# Reading a nanobody interface on an MmcQ/YjbR protein

The surface this nanobody covers is a patch of strands and loops, with a small contribution from a helix, where methionines and aromatic rings lie among lysines and arginines. It belongs to an MmcQ/YjbR family DNA-binding protein from Xanthomonadales.

Target sequence: MDQTTLHAWLDPLPGVSHDIKWQDDLVYMVAGKMFAVYCFQGKNHGQISFKVEETRFLELTDQPHVIPAPYMARAHWVSVLPSAAWSPAEFKKVLLHAYQLVRARLPKKTQRELGAN

Starting nanobody: QVKLEESGGGLVQAGGSLRLSCAASERTVITKDMAWFRQAPGAEREFVAVIYWDDGETYYADSVKGRFTISRDNAKVTVYLQMNNLKREDTAVYFCAVLEEDGLPLFDGDYLYWGQGTQVTVSS

The two are predicted to dock like this:
């Protein structure tokens, strides 16, 4: 997984922007609210963190190499370690879902401005 | 409408201690998660500590673990930051803030209300 692949998947989504935060993290946001983080350097290099449904949090964190996201677990974020060896298809699925989860919590006016998809 | 007022900042020698206070104008704050951030000159605002309203669980930035303690007094509608063994790199303006529901404590964009800040200066 790399920045070019994430940009190709996520930048075209309505309302998505990205930024570098905390020195090492590529952050994806929809209408200013974070839904995914890729650590592209430093001690956590290769970790990908994202929003999940509350009902899936325990299931996912029971898997090897998937942990509660540091500082973000109470908001139901998980981190997938690079050792998890997830496929690109698995990552694309969960990242698109994280986008939809965070978008659904935006004010209804903002959701309408982004479109009903 | 929620106002947050920090106090307790000042000049202190390295190795010393300070206690910051953050008084809230509305009692609705007692059911909100509260955090401290800090900002050194020329730097981005960085997370320091958070305290959750429901069970009192706390998290700290690695740079302050073991030295700083966040706590709250709901009767006074006040959040505290006890800072021990202060270092020169702790010099910053310290802000308290109210985390939005389901907000990410490290992300300053998920905070509803911010105080004006109190200066902490650590001399050698």
């Amino acid at each position: 997984m790399d920045q070019t692949t994430l940009h190709a998947w996520l930048d075209p989504l309505p309302g998505v922007s990205h930024d570098i935060k905390w020195q090492d993290d590529l952050v994806y946001m929809v209408a200013g609210k974070m839904f995914a983080v890729y650590c592209f350097q430093g001690k956590n290099h290769g970790q990908i963190s994202f929003k999940v449904e509350e009902t899936r949090f325990l299931e996912l964190t029971d898997q090897p190499h998937v942990i509660p996201a540091p500082y973000m677990a109470r908001a139901h974020w998980v981190s997938v370690l690079p050792s998890a060896a997830w496929s690109p298809a698995e990552f694309k699925k969960v990242l698109l879902h994280a986008y939809q989860l965070v978008r659904a919590r935006l004010p209804k006016k903002t959701q309408r401005e982004l479109g009903a998809n | 409408q929620v106002k947050l007022e920090e106090s307790g900042g000042g000049l202190v020698q390295a190795g010393g201690s300070l206690r910051l206070s953050c008084a809230a104008s509305e009692r609705t704050v007692i059911t909100k998660d509260m955090a401290w951030f800090r900002q050194a000159p020329g730097a981005e605002r960085e997370f320091v500590a958070v305290i959750y309203w429901d069970d009192g669980e706390t998290y700290y930035a690695d740079s302050v673990k073991g030295r700083f303690t966040i706590s709250r007094d709901n009767a006074k509608v006040t959040v505290y930051l006890q800072m021990n063994n202060l270092k020169r790199e702790d010099t910053a303006v310290y802000f308290c803030a109210v985390l939005e529901e389901d907000g990410l404590p490290l992300f300053d964009g998920d905070y509803l209300y911010w105080g004006q800040g109190t200066q902490v200066t650590v001399s050698s």

All structures and outcomes here are model predictions, untested by experiment. Each candidate adds mutations to the baseline, the best binder so far, and is compared with it. Residues are numbered sequentially along each chain, not by an antibody scheme.

## CDR3 and the target's nonpolar patch

In the binder's CDR3 loop, F107 rests against target K21 and M34, while D110 forms a salt bridge with target K33. How does F107→M/D110→W fare?

Result: The candidate ranks far worse, and the model cannot place it reliably. Losing the aromatic ring, the charge pair or both may be responsible.

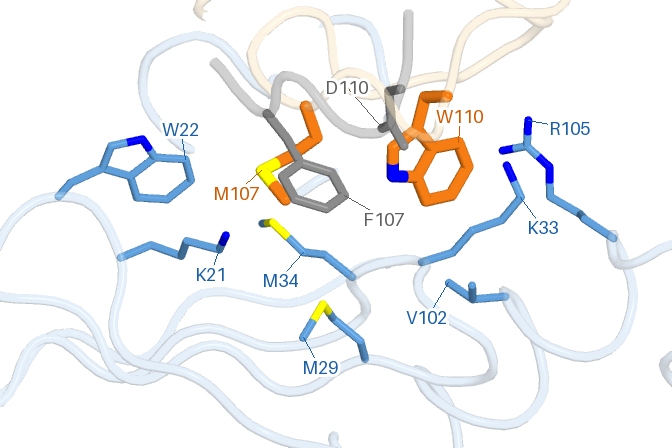
F107→M/D110→W near target K21, K33 and M34, with old side chains gray, new ones orange and target residues blue. Dashes in these pictures mark polar contacts in a single prediction; the text counts only contacts that most of the models share.

L104 in CDR3 nestles against target M34, M72 and W77. What follows from L104→F?

Result: It ranks far worse, with no dependable pose. Both side chains are hydrophobic, so the trouble is probably shape: a rigid ring may not fit where leucine does.

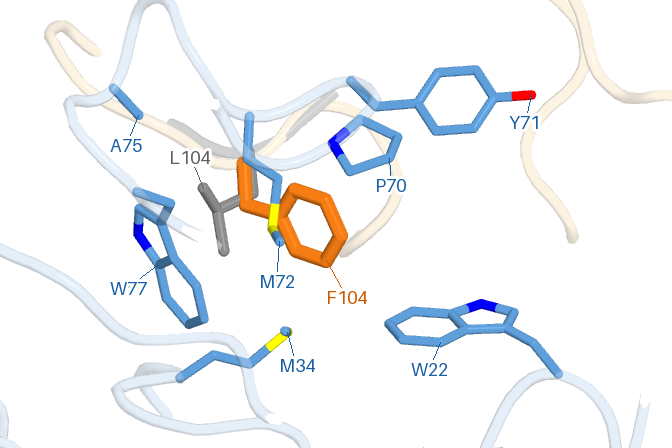
L104→F among target M34, M72 and W77.

Further along CDR3, L106 touches target W22 and Y71, and F107 touches target K21 and M34. What does L106→F/F107→W do?

Result: This candidate ranks better and becomes the baseline. F106 meets target W22, M34 and M72. W107 lies against target K21, W22, M29 and M34 and hydrogen-bonds to the backbone of G32. The larger rings plausibly cover the patch more fully, and tryptophan has an NH donor that phenylalanine lacks, though neither mutation can be credited alone.

Elsewhere, binder E44 gains a salt bridge to target K21, and binder E101 and D102 gain backbone hydrogen bonds with target R105 and K51, respectively. Framework Y60 loses its backbone hydrogen bond with target Y71.

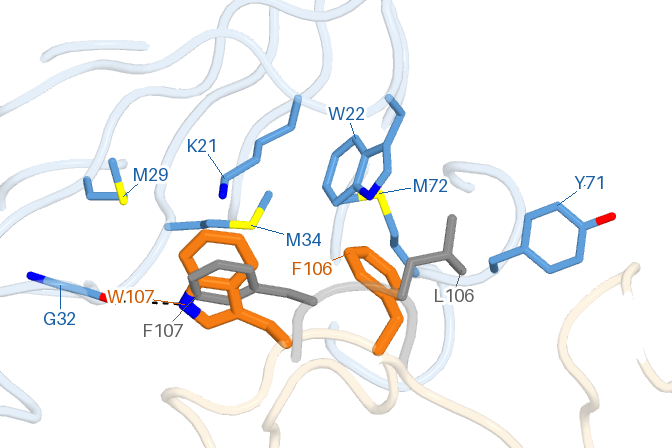
L106→F/F107→W with target W22, M29, G32, M34 and M72.

## Charge pairs and aromatic contacts in CDR2 and CDR3

E57 in CDR2 forms a salt bridge with target R74, as E100 in CDR3 does with target K33. Where does E57→Y/E100→Q rank?

Result: Far worse than the baseline, and its placement is uncertain. Both mutations remove a negative charge facing a basic residue, a likely cause, although their shares cannot be separated.

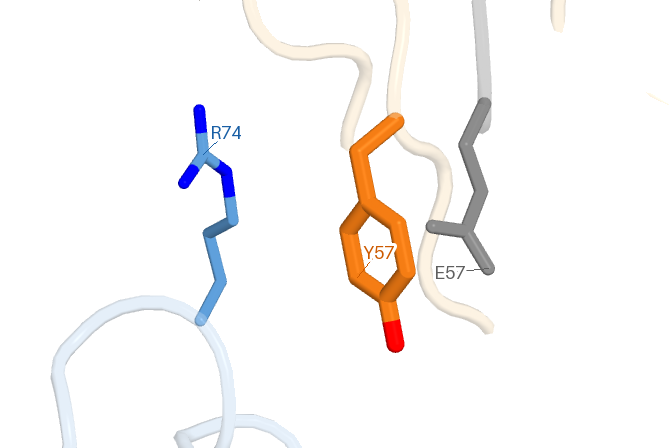
E57→Y beside target R74.

Binder W107 covers target K21, W22, M29 and M34 and bonds to the G32 backbone, while binder D110 pairs with target K33. What happens with W107→Y/D110→W?

Result: The candidate ranks far worse, and no convincing complex emerges. Tyrosine offers less surface than tryptophan, and the new residue at 110 cannot form a salt bridge. Either could matter.

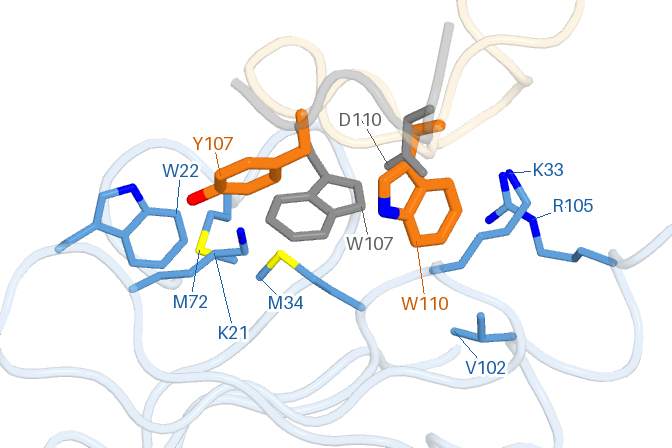
W107→Y/D110→W near target W22, K33 and M34.

Binder F106 sits against target W22, M34 and M72, next to W107 and its hydrogen bond to target G32. How does F106→T/W107→Q compare?

Result: It ranks far worse and has no trustworthy pose. Smaller polar side chains are probably poor substitutes for rings on a surface rich in methionine.

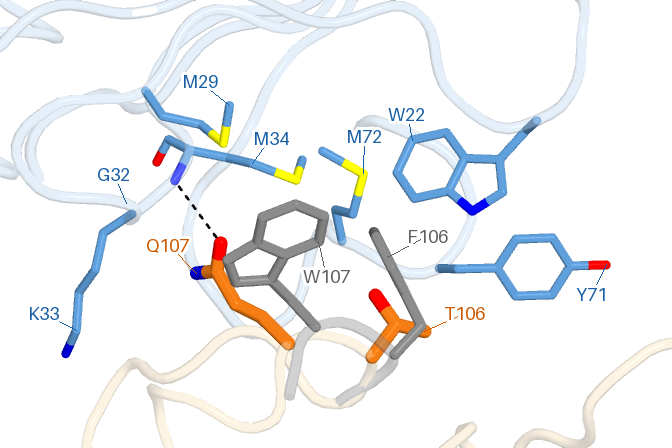
F106→T/W107→Q with target W22, M29, M34 and M72.

In CDR2, Y52 leans on target R74. What is the effect of Y52→W?

Result: The ranking is about the same, so the baseline keeps Y52. W52 also lies against R74, suggesting that either ring can accommodate the arginine and the extra area adds little.

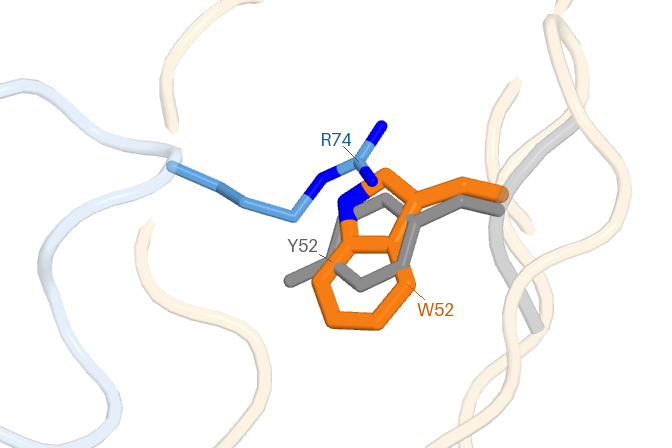
Y52→W beside target R74.

D102 in CDR3 now holds target K51 through a salt bridge and a backbone hydrogen bond, touches A75 and hydrogen-bonds to H76. How does D102→G fare?

Result: This one ranks worse. G102 only grazes target K51 and A75. The lost polar contacts probably explain the drop, and glycine may also loosen the loop.

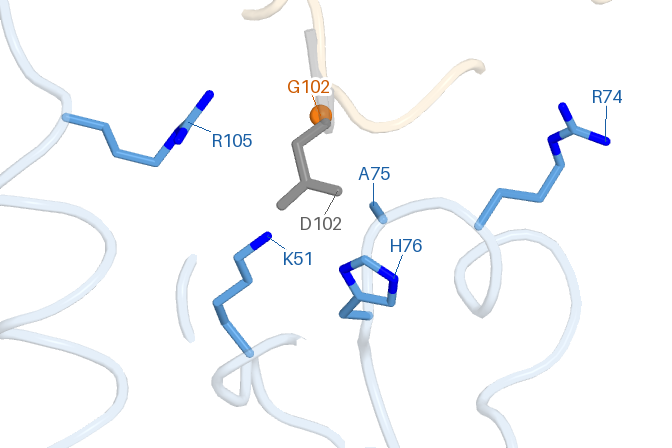
D102→G near target K51, A75 and H76.

With binder Y52 against target R74 and binder D110 paired with target K33, what comes of Y52→F/D110→Y?

Result: The pair ranks far worse, without a reliable placement. Phenylalanine keeps a ring at 52, so suspicion falls on the lost charge at 110. Every candidate replacing D110 does badly, but each carries a second mutation, so this remains an inference.

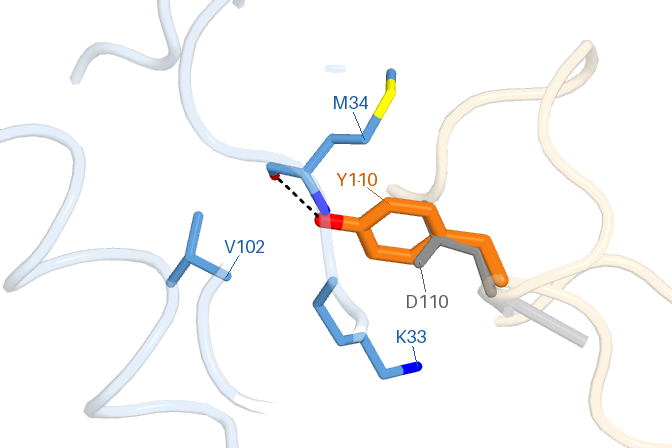
D110→Y near target K33, M34 and V102.

## Along the CDR3 loop

Binder L104 contacts target M34, M72 and W77, and binder G109 makes a backbone hydrogen bond with target K33. What does L104→N/G109→R bring?

Result: It ranks far worse, and the model settles on no clear pose. Asparagine puts a polar amide in a nonpolar site, while arginine adds bulk and positive charge near a lysine. Either may be disruptive.

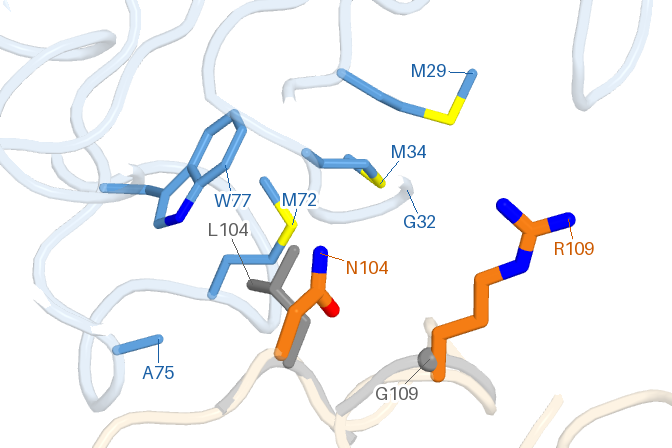
L104→N/G109→R with target G32, M34, M72 and W77.

P105 in CDR3 only brushes target Y71 in the baseline. Where does P105→A land?

Result: The candidate ranks better, and A105 is carried forward. The alanine has no consistent contact with the target, so contacts do not explain the gain. Removing proline's backbone constraint may help the neighboring side chains settle.

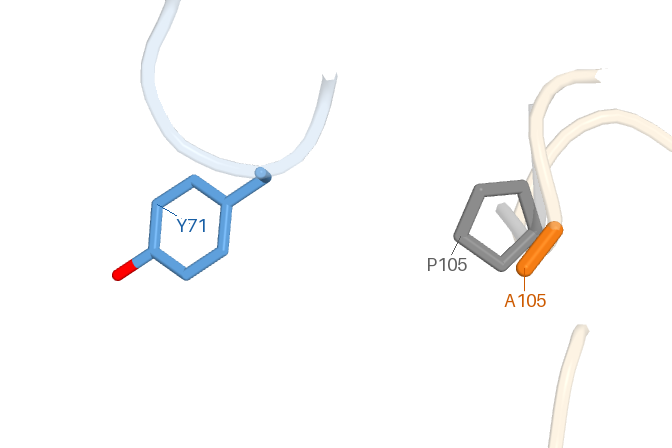
P105→A beside target Y71.

## Around target R74, K51 and M34

D55 in CDR2 forms a salt bridge with target R74, and binder W107 spans target K21, W22, M29 and M34 while bonding to G32. How does D55→L/W107→Y rank?

Result: Far worse than the new baseline. L55 makes no lasting contact. Y107 keeps the hydrogen bond to target G32 and the packing on M34 but gives up K21, W22 and M29, and binder L104 loses target A75. The hydrogen bond alone does not preserve the ranking, and reduced packing, the missing salt bridge or both may be to blame.

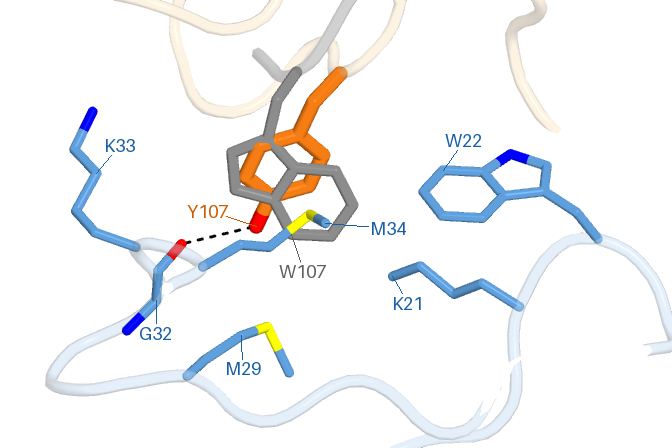
W107→Y among target K21, W22, M29, G32 and M34.

Binder D102 has polar bonds to target K51 and H76 and lies against A75 and H76. What happens with D102→W?

Result: The candidate ranks far worse and cannot be placed with confidence. Glycine and tryptophan both do poorly here, which points to a need for aspartate's polar contacts. Tryptophan may also crowd the site.

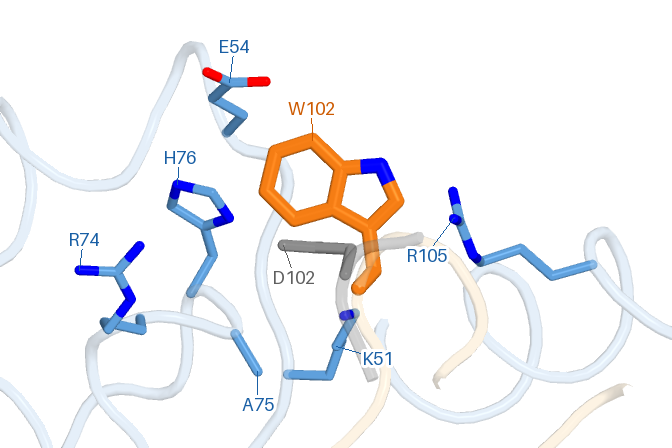
D102→W, laid onto the earlier design's pose, near target K51, A75 and H76.

D54 in CDR2 forms a salt bridge with target R74, and E101 in CDR3 has a backbone hydrogen bond with target R105. What does D54→N/E101→D change?

Result: It ranks about level, and the baseline stands. N54 hydrogen-bonds to R74, and D101 keeps the backbone bond with R105. A neutral partner may suffice at 54 because binder D55 and E57 still supply negative charge.

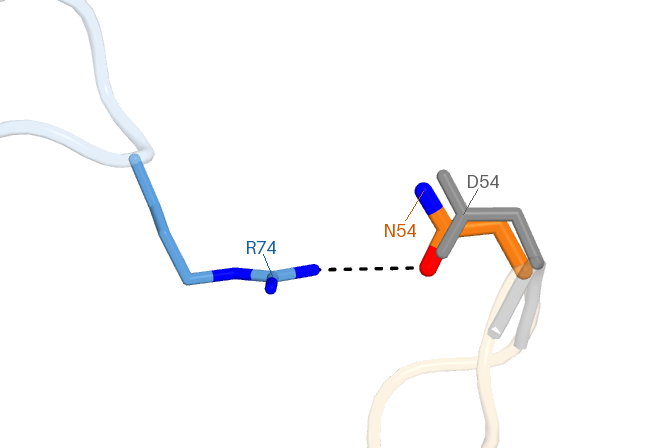
D54→N beside target R74.

In CDR3, G103 lightly touches target A75, while L104 contacts target M34, M72, A75 and W77. How does G103→S/L104→V fare?

Result: This candidate ranks far worse, and its pose shifts. S103 still only skims A75, and V104 retains M34 and W77 but loses M72 and A75. Binder E100, E101 and D102 lose their contacts with target K33, R105 and A75, respectively. Valine may be too short, or serine may disfavor a turn that glycine allows.

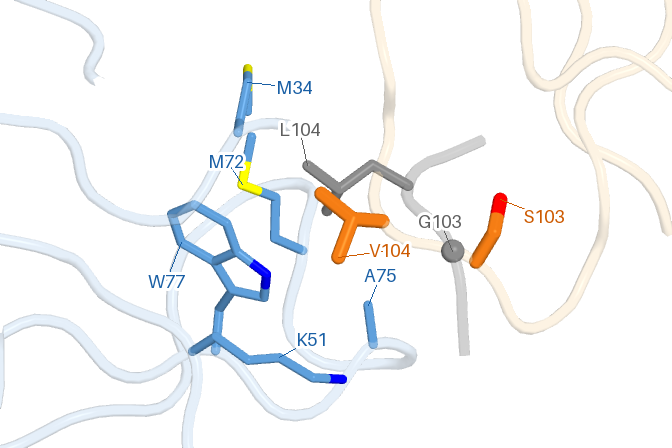
G103→S/L104→V with target M34, M72, A75 and W77.

## The interface as a whole

The best design carries P105→A/L106→F/F107→W. It ranks far better than the starting nanobody, and its predicted interface is moderately confident.

Final nanobody: QVKLEESGGGLVQAGGSLRLSCAASERTVITKDMAWFRQAPGAEREFVAVIYWDDGETYYADSVKGRFTISRDNAKVTVYLQMNNLKREDTAVYFCAVLEEDGLAFWDGDYLYWGQGTQVTVSS

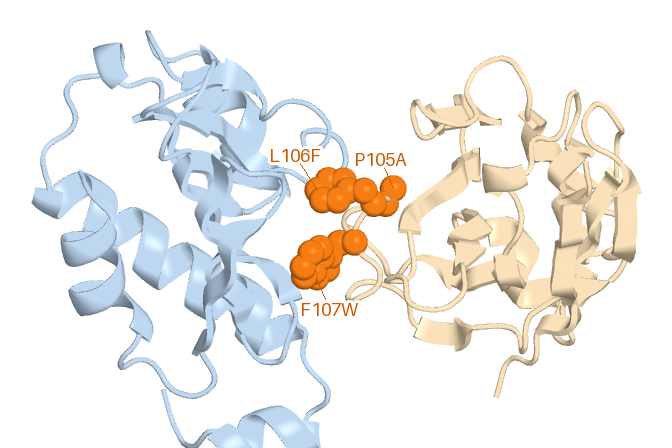
The final complex, with the target pale blue, the binder pale orange and side chains that differ from the start as orange spheres.

The predictions favor a CDR3 that fits nonpolar side chains around target M34: leucine at 104, with phenylalanine at 106 and tryptophan at 107 as a pair. Alanine is preferred to proline at 105. Around this center, they favor acidic binder residues facing basic target ones: D102 at K51, E100 and D110 at K33, and D55 and E57 at R74. Of these acids, only D102 is tested alone. There appears to be latitude for tyrosine or tryptophan at 52, aspartate or asparagine at 54, and either acid at 101.

The predictions disfavor phenylalanine at 104 and glycine or tryptophan at 102. On the weaker evidence of paired mutations, they also argue against smaller or more polar residues at 104, 106 and 107, replacing the glycines at 103 and 109, and removing the charges at 55, 57, 100 and 110.